The target is a YgiT-type zinc finger domain protein from Oscillospiraceae.

Target sequence: MGCFFCKGTLKNSFTNHVVNLQNCIIIIKNVPCEECTQCGETFYSDDVAEQLEEIVNKFKKMVRDVAIFDYANMVA

Starting nanobody, numbered sequentially: QVKLEESGGGSVQAGGSLRLSCAASGHVSSNASMGWFRQVPGKEREGVARIRRSNGGTWYADSVRDRFTISQDNAKNTVYLQMNSLKLEDTAIYYCTLRDPYGPYYSEDDYVWGQGTQVTVSS

Here is the predicted structure of the unmutated complex.
Amino acid sequence: MGCFFCKGTLKNSFTNHVVNLQNCIIIIKNVPCEECTQCGETFYSDDVAEQLEEIVNKFKKMVRDVAIFDYANMVA
Amino acid sequence: QVKLEESGGGSVQAGGSLRLSCAASGHVSSNASMGWFRQVPGKEREGVARIRRSNGGTWYADSVRDRFTISQDNAKNTVYLQMNSLKLEDTAIYYCTLRDPYGPYYSEDDYVWGQGTQVTVSS
């Protein structure tokens, strides 16, 4: 399946997901994604997107300043 | 949640310039990107330009490279498309888009779309 934006070829990749919240920053490292080799757009699968939302919702009340998680350690 | 308001479209003679603006209202993620597609009636939409909110990284379709410039003002949640040296083939409906990285989809459903603004280039 090609890139929705530019029709380029997608490759499997990983990215760091950064969420800026009112009182904290949550960083989730090594998130699996597809990356367009032409324009650099990244796409999460539905499962990954849902997991990211769950992680952020779980920890947004607990983190005061900055927290860094590894995606693989948070799923399971 | 996020809404996009486009402005700046209109009619111009070939060789002229227009500047499109698109303001996002609501919460815009630092991972989001904003950009523009265009559509000639009866044809598929094509991506024109995109800018990443986090680092200012840009991309342009070959058909507009060196003529169009995308820029952003993150304080206003606004992106601009400066269109110079306009050609007849640039006539289209231009749609502002924002891609929300928290969307539950990894397809076109991850994009938020503006209402579209007509750009008409005449000789």
């Amino acid at each position: 399946m090609g890139c929705f934006f530019c029709k380029g070829t997608l490759k499997n990749s990983f990215t760091n997901h950064v969420v800026n919240l009112q009182n904290c920053i949550i960083i989730i490292k090594n998130v699996p994604c597809e990356e367009c080799t032409q324009c650099g757009e990244t796409f999460y699968s539905d499962d990954v997107a849902e997991q990211l939302e769950e992680i952020v919702n779980k920890f947004k009340k607990m983190v005061r300043d900055v927290a860094i998680f590894d995606y693989a350690n948070m799923v399971a | 949640q996020v809404k996009l308001e486009e402005s700046g479209g209109g009619s111009v003679q070939a060789g002229g310039s227009l500047r499109l603006s698109c303001a996002a209202s609501g919460h815009v993620s630092s991972n989001a990107s904003m950009g523009w597609f265009r559509q000639v009636p009866g044809k598929e939409r094509e991506g024109v330009a995109r800018i990443r909110r986090s680092n200012g990284g840009t991309w342009y379709a070959d058909s507009v490279r060196d003529r169009f410039t995308i820029s952003q003002d993150n304080a206003k949640n606004t992106v601009y498309l400066q269109m110079n040296s306009l050609k007849l083939e640039d006539t289209a409906i231009y749609y502002c888009t924002l891609r929300d990285p928290y969307g539950p989809y990894y397809s076109e459903d991850d994009y938020v779309w503006g209402q579209g603004t007509q750009v008409t280039v005449s000789s």

All structures and binding outcomes here are computed predictions, untested by experiment.

## Step 1: R52K/R99H/Y102L

In the binder's CDR2, Arg52 hydrogen-bonds to the backbone of target Gly40. In CDR3, Arg99 meets target Glu41 through a salt bridge and also contacts Thr42 and Phe43, while Tyr102 rests on target His17.

Computed binding goes up, making this design the incumbent. Lys52 and His99 preserve the hydrogen bonds to the target backbone, and Leu102 reaches target His17, Tyr44, Ala49 and Leu52. Better hydrophobic packing may outweigh the lost salt bridges to Glu41, though no substitution can be credited alone.

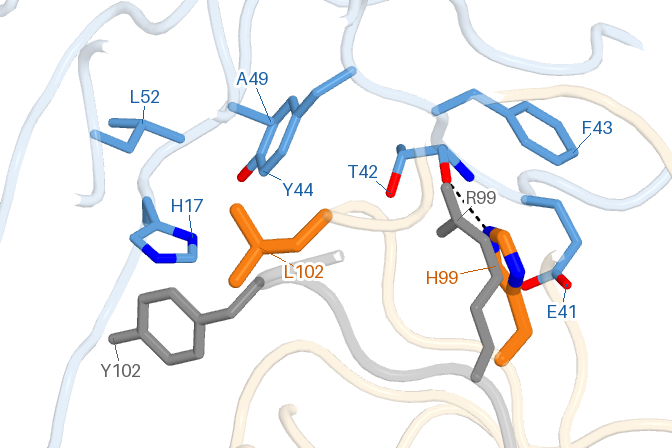
Y102L and R99H (old side chains gray, new orange) with target residues in blue, including His17, Glu41 and Tyr44. Each close-up shows one of several predicted models, with close polar atoms joined by dashes; a bond that most other predictions lack is treated as absent in the text.

## Step 2: G103S

CDR3's Gly103 only grazes target Tyr44. Serine scores level with the incumbent and is not kept. It finds no lasting partner, so there is apparently little to gain or lose.

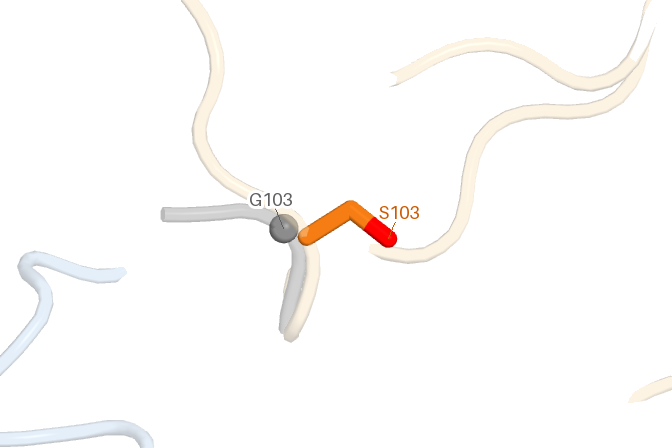
G103S, with no target residue near enough to show.

## Step 3: L102V

Binder Leu102 spans target His17, Tyr44, Ala49 and Leu52. Shortening it is predicted to be harmless, but leucine stays. Valine touches only Tyr44, suggesting that leucine's full reach is dispensable here.

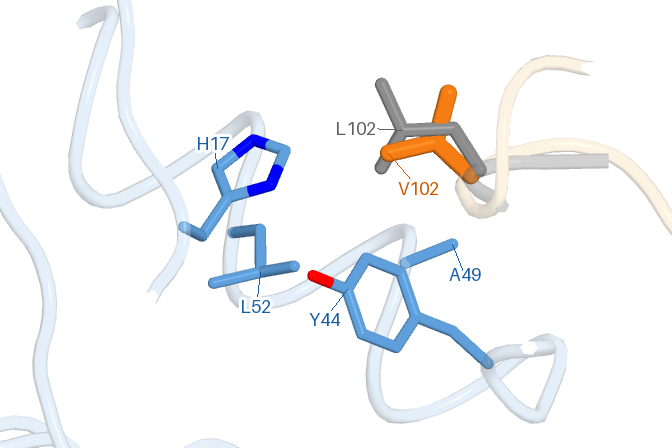
L102V beside target His17, Tyr44, Ala49 and Leu52.

## Step 4: S54I/Y105K

Ser54 in CDR2 has no stable contact, and Tyr105 in CDR3 brushes target Asp46. The pair is predicted to boost binding and is carried forward. Ile54 lies against target Val18, and Lys105 against target Tyr44 and Asp46. Both a new hydrophobic contact and a positive charge near an acid could contribute.

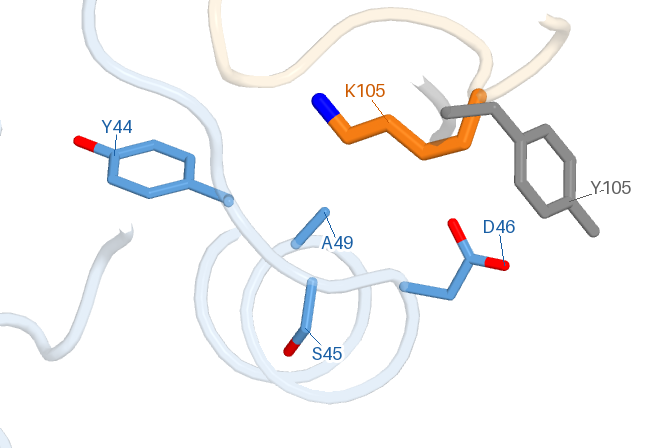
Y105K near target Tyr44, Ser45, Asp46 and Ala49.

## Step 5: S30L/G57S/P104G/D110G

CDR1's Ser30 touches target Val18 and hydrogen-bonds to Asn20. Gly57 in CDR2 and Pro104 and Asp110 in CDR3 lack regular partners.

The variant scores above the incumbent and replaces it. Leu30 only skims the target and the other new residues make no lasting contact, but binder Lys105 gains a salt bridge to target Glu34. The benefit may be indirect, with the glycines letting CDR3 settle differently.

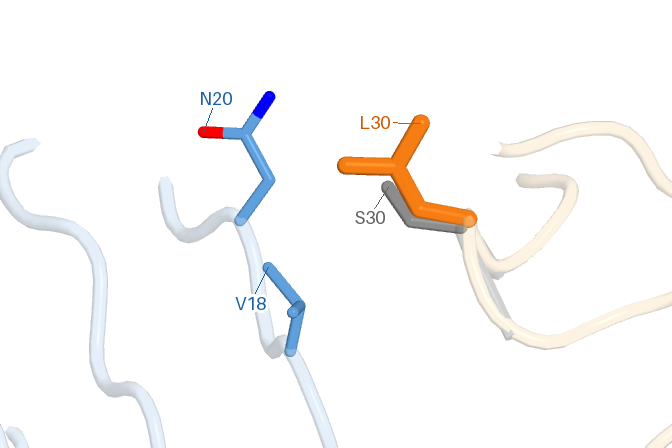
S30L beside target Val18 and Asn20.

## Step 6: N55D

Asn55 in CDR2 does not engage the target. Computed binding is essentially unchanged, and the incumbent stands. Aspartate is equally unengaged. The bridge from binder Lys105 to target Glu34 disappears, hinting that it matters little.

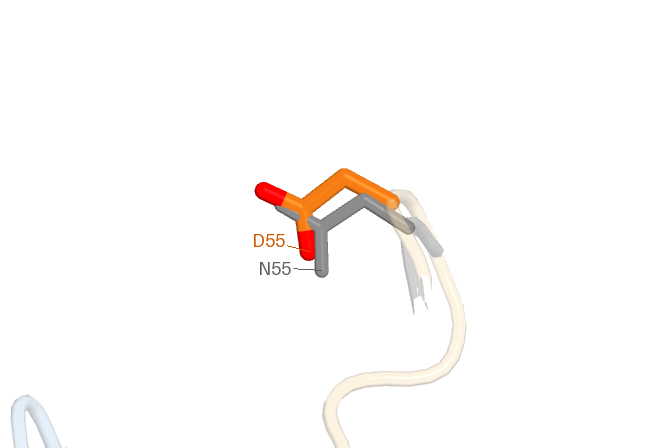
N55D, with no target residue in drawing range.

## Step 7: K52R/H99R/K105Y/G110D

These substitutions restore starting residues. Lys52 bonds to target Gly40, His99 contacts target Glu41 through Phe43, Lys105 meets target Glu34 and Phe43, and Gly110 has no partner.

Computed binding goes down sharply, and the reversions are dropped. Arg52 keeps its bond and Arg99 regains the Glu41 salt bridge, but Tyr105 disengages. Binder Tyr111 loses its hydrogen bond to Glu41, and framework Glu44 its bridge to target Lys7. One restored charge pair apparently cannot offset the other changes.

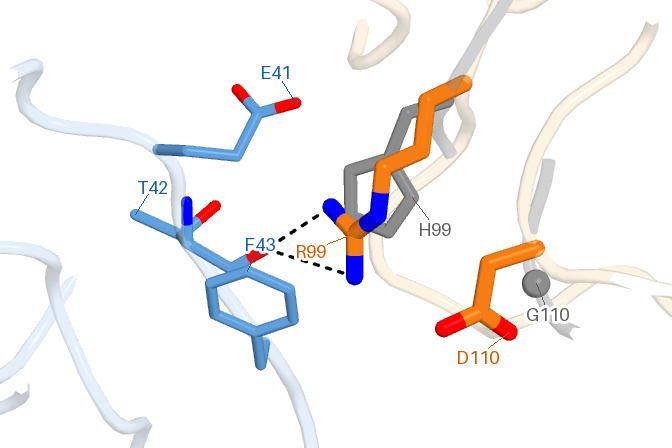
H99R and G110D with target Glu41, Thr42 and Phe43.

## Step 8: G103S

In the present incumbent, Gly103 has no persistent target contact. Serine scores far above it and is adopted. Ser103 itself stays unengaged, but binder Tyr106 gains packing against target Phe43 and Tyr44. Meanwhile, binder Pro101 loses a backbone bond to Tyr44, and Lys105 its salt bridge.

Serine probably reshapes the loop by restricting its backbone. The same substitution was neutral before positions 104 and 105 changed, so its value seems to depend on its neighbours.

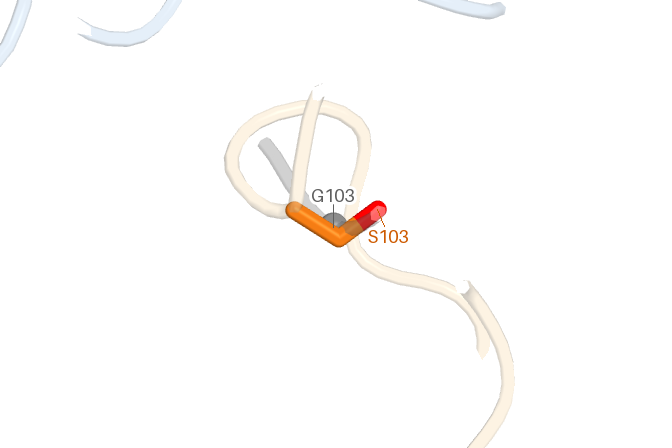
G103S, with no target residue close enough to appear.

## Step 9: L30F/N31D/H99R

Leu30 skims target Val18 and Asn20, its CDR1 neighbour Asn31 hydrogen-bonds to target His17 and the Val18 backbone, and His99 lies on target Glu41 and Phe43.

The set is predicted to be very harmful and is discarded. Phe30 adds packing, but Asp31 retains only the His17 bond. Arg99 again coincides with loss of the bond from binder Tyr111 to Glu41, so its length may disturb that site.

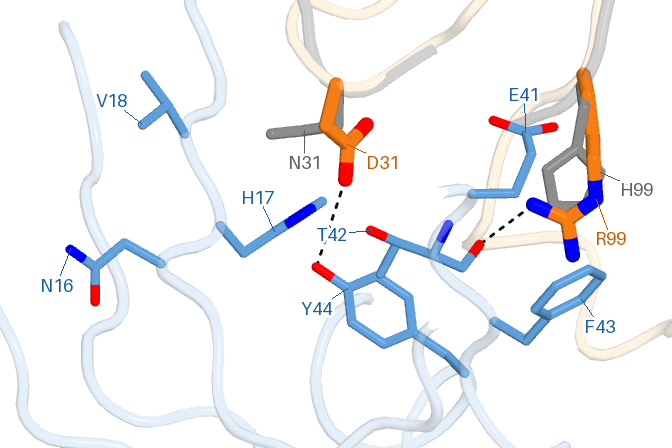
H99R and N31D with target His17, Val18, Glu41 and Phe43.

## Step 10: L102Y/G104E/Y106R/Y111I

Within CDR3, Leu102 covers the patch around target Ala49, and Gly104 passes near target Asp46. Tyr106 touches target Met1, Leu10, Glu34, Phe43 and Tyr44, and Tyr111 meets target Phe4 and Glu41.

This variant scores far below the incumbent. Tyr102 loses Tyr44 and Ala49, Glu104 and Arg106 find no partners, and Ile111 contacts target Phe4 and Phe5 but cannot bond to Glu41. Removing Tyr106's broad packing is one plausible cause.

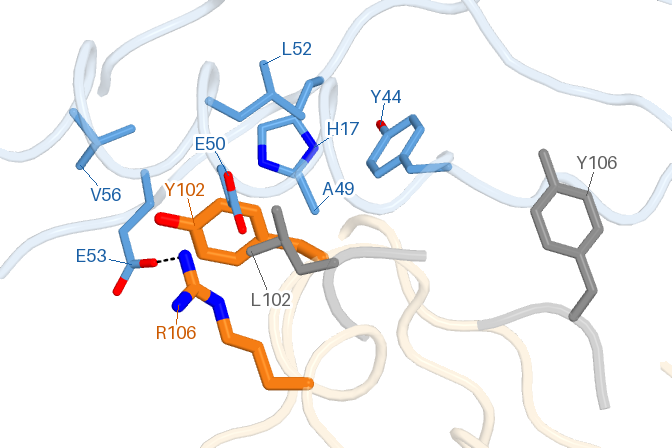
L102Y and Y106R with target residues including His17, Tyr44 and Leu52.

## Step 11: N31I/W59Y/S107K

Asn31 bonds to target His17 and Val18, CDR2's Trp59 covers target Phe5, Cys6, Gln38 and Cys39, and CDR3's Ser107 grazes target Phe4.

Predicted binding falls steeply, so the incumbent remains. Ile31 touches target His17 and Tyr44 without hydrogen bonds, Tyr59 keeps tryptophan's partners, and Lys107 has none. The lost polar bonds or the smaller ring could be responsible.

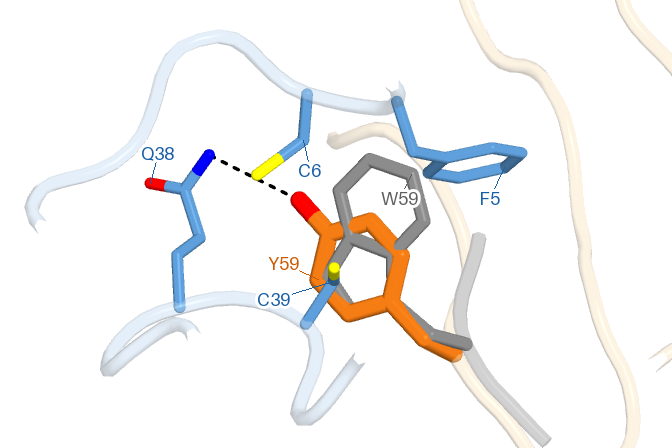
W59Y against target Phe5, Cys6, Gln38 and Cys39.

## Step 12: N31S/P101Y/L102Y/Y111F

Asn31 bonds to target His17 and Val18, and Tyr111 to target Glu41. Pro101 sits on target Thr42 and Tyr44, beside Leu102 on its hydrophobic patch.

The combination is predicted to diminish binding greatly and is set aside. Ser31 loses the His17 bond, and Phe111 the Glu41 bond. Tyr101 reaches target Phe43, Tyr44 and Ala49, while Tyr102 moves to target Val19 and Val56, suggesting that adjacent large rings displace the loop.

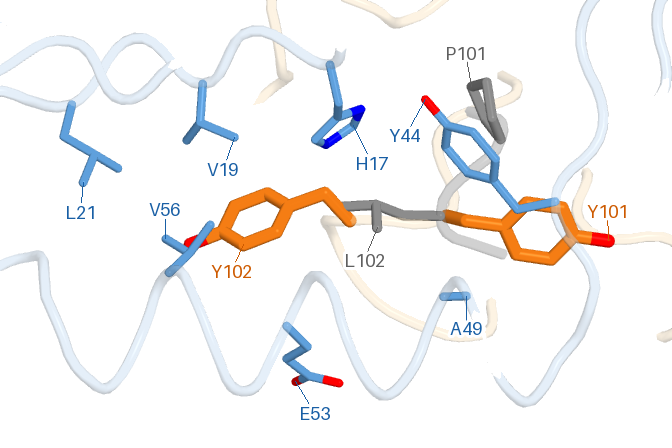
L102Y and P101Y among target Val19, Tyr44, Ala49 and Val56.

## Step 13: P101F

Only Pro101, which rests on target Thr42 and Tyr44, changes here. Computed binding drops heavily, and proline stays. Phe101 turns to target His17, and binder Leu102 loses target Tyr44, Ala49 and Leu52. Proline's compact, rigid ring probably both fits this surface and positions the loop.

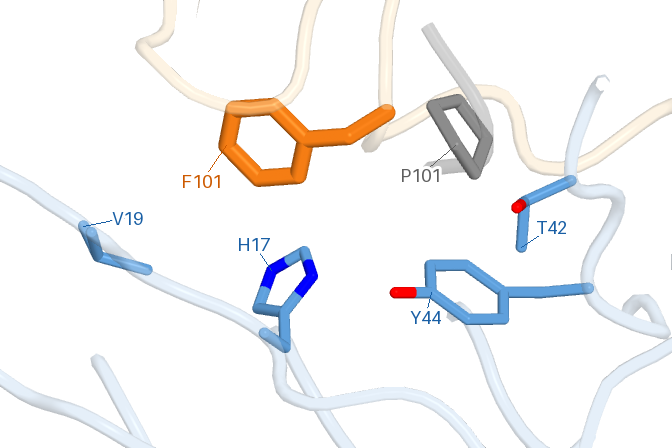
P101F with target His17, Val19, Thr42 and Tyr44.

## Step 14: L30F/N55D/H99L/S107G

Binder Leu30, Asn55 and Ser107 make little or no contact, whereas His99 touches target Glu41 and Phe43 and bonds to the Thr42 backbone.

The result scores below the incumbent and is not retained. Phe30 meets target Val18, Asp55 and Gly107 add no contacts, and Leu99 holds only Phe43. Leucine's inability to form a side-chain hydrogen bond is a likely cost.

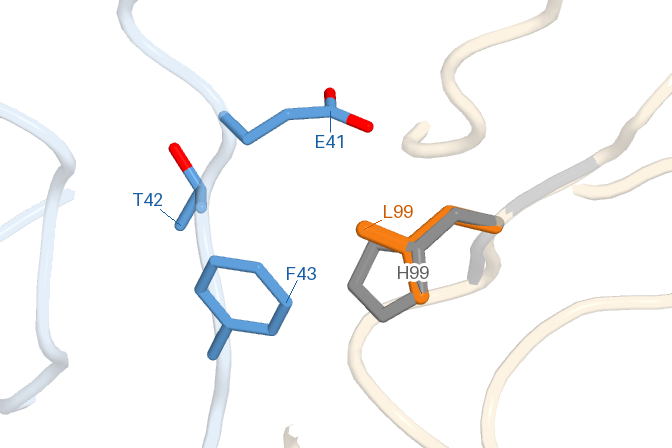
H99L beside target Glu41, Thr42 and Phe43.

## Step 15: G104L

Gly104 lightly touches target Tyr44, Ser45, Asp46 and Ala49. Leucine is predicted to be strongly harmful and is rejected. It gains contact with Asp46, but binder Tyr106 loses packing against target Glu34 and Tyr44. This position seems to need glycine's small size or backbone freedom.

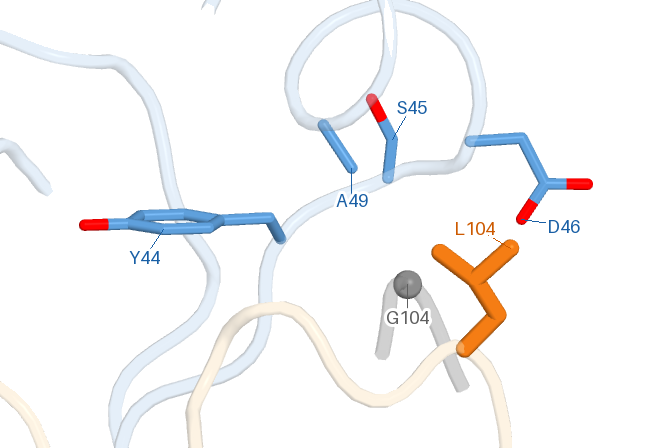
G104L near target Tyr44, Ser45, Asp46 and Ala49.

## Step 16: P101V/L102P

Pro101 contacts target Thr42 and Tyr44, and Leu102 reaches target His17, Tyr44, Ala49, Leu52 and Glu53. Computed binding goes far down, leaving the incumbent in place. Val101 keeps only Tyr44, Pro102 only His17 and Tyr44, and binder Ile54 leaves target Val18. Since valine at 102 was tolerated earlier, altered backbone shape seems likelier than shorter reach alone.

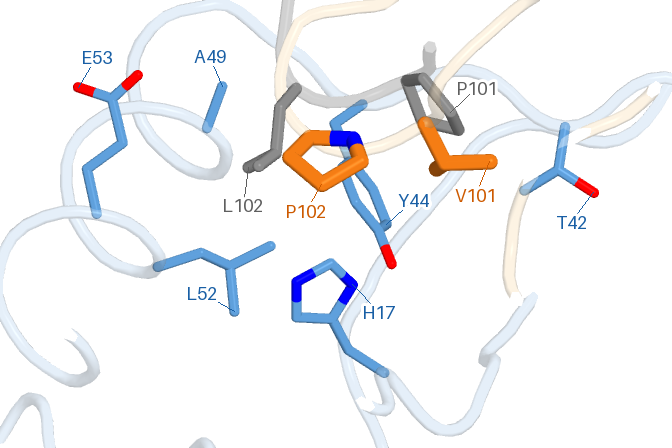
L102P and P101V with target His17, Thr42, Tyr44 and Leu52.

## Step 17: N31E/S33G/L102Y

In CDR1, Asn31 bonds to target His17 and Val18, and Ser33 to target Glu41. Leu102 occupies the patch around target Ala49.

The variant scores far below the incumbent. Glu31 preserves its bonds, but Gly33 loses Glu41, Tyr102 misses Ala49, and binder Ile54 leaves Val18. These losses may outweigh the gains, which include a salt bridge from binder Arg50 to Glu41.

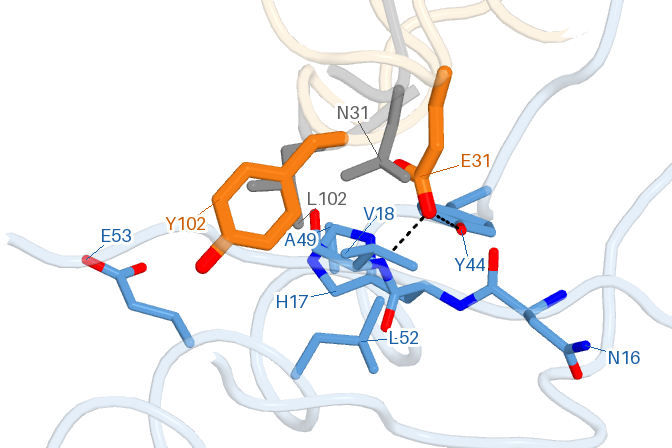
L102Y and N31E with target His17, Val18, Tyr44 and Ala49.

## What the predictions favor

The best design combines steps 1, 4, 5 and 8. It scores far above the start, with a confidently predicted interface.

Final sequence: QVKLEESGGGSVQAGGSLRLSCAASGHVSLNASMGWFRQVPGKEREGVARIKRINGSTWYADSVRDRFTISQDNAKNTVYLQMNSLKLEDTAIYYCTLHDPLSGKYSEDGYVWGQGTQVTVSS

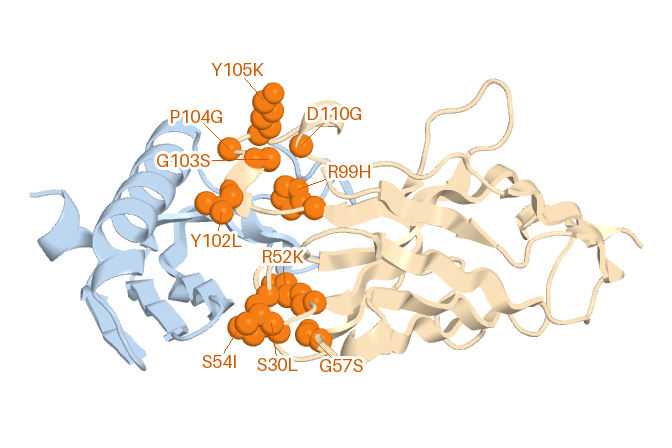
The final complex, with the target pale blue, the binder pale orange and side chains that differ from the start as orange spheres.

The modelled interface uses binder aromatics Phe37, Trp59, Tyr111 and Trp113 around target Phe4 and Phe5, and Tyr106 across target Phe43 and Tyr44. Polar binder residues Asn31, Ser33, Arg50, Lys52 and His99 supply hydrogen bonds, often to the target backbone, while aliphatic Ile54 and Leu102 cover hydrophobic spots. Most of these roles are inferred from contacts or grouped substitutions.

Single substitutions give the clearest guidance, all in CDR3: the predictions favor proline at 101, leucine or valine at 102, and serine at 103 alongside glycine at 104. They disfavor bulk at 101 and 104. Less directly, they argue against arginine at 99, tyrosine at 102, removing Tyr106, and trading established packing or hydrogen bonds for a salt bridge to target Glu41.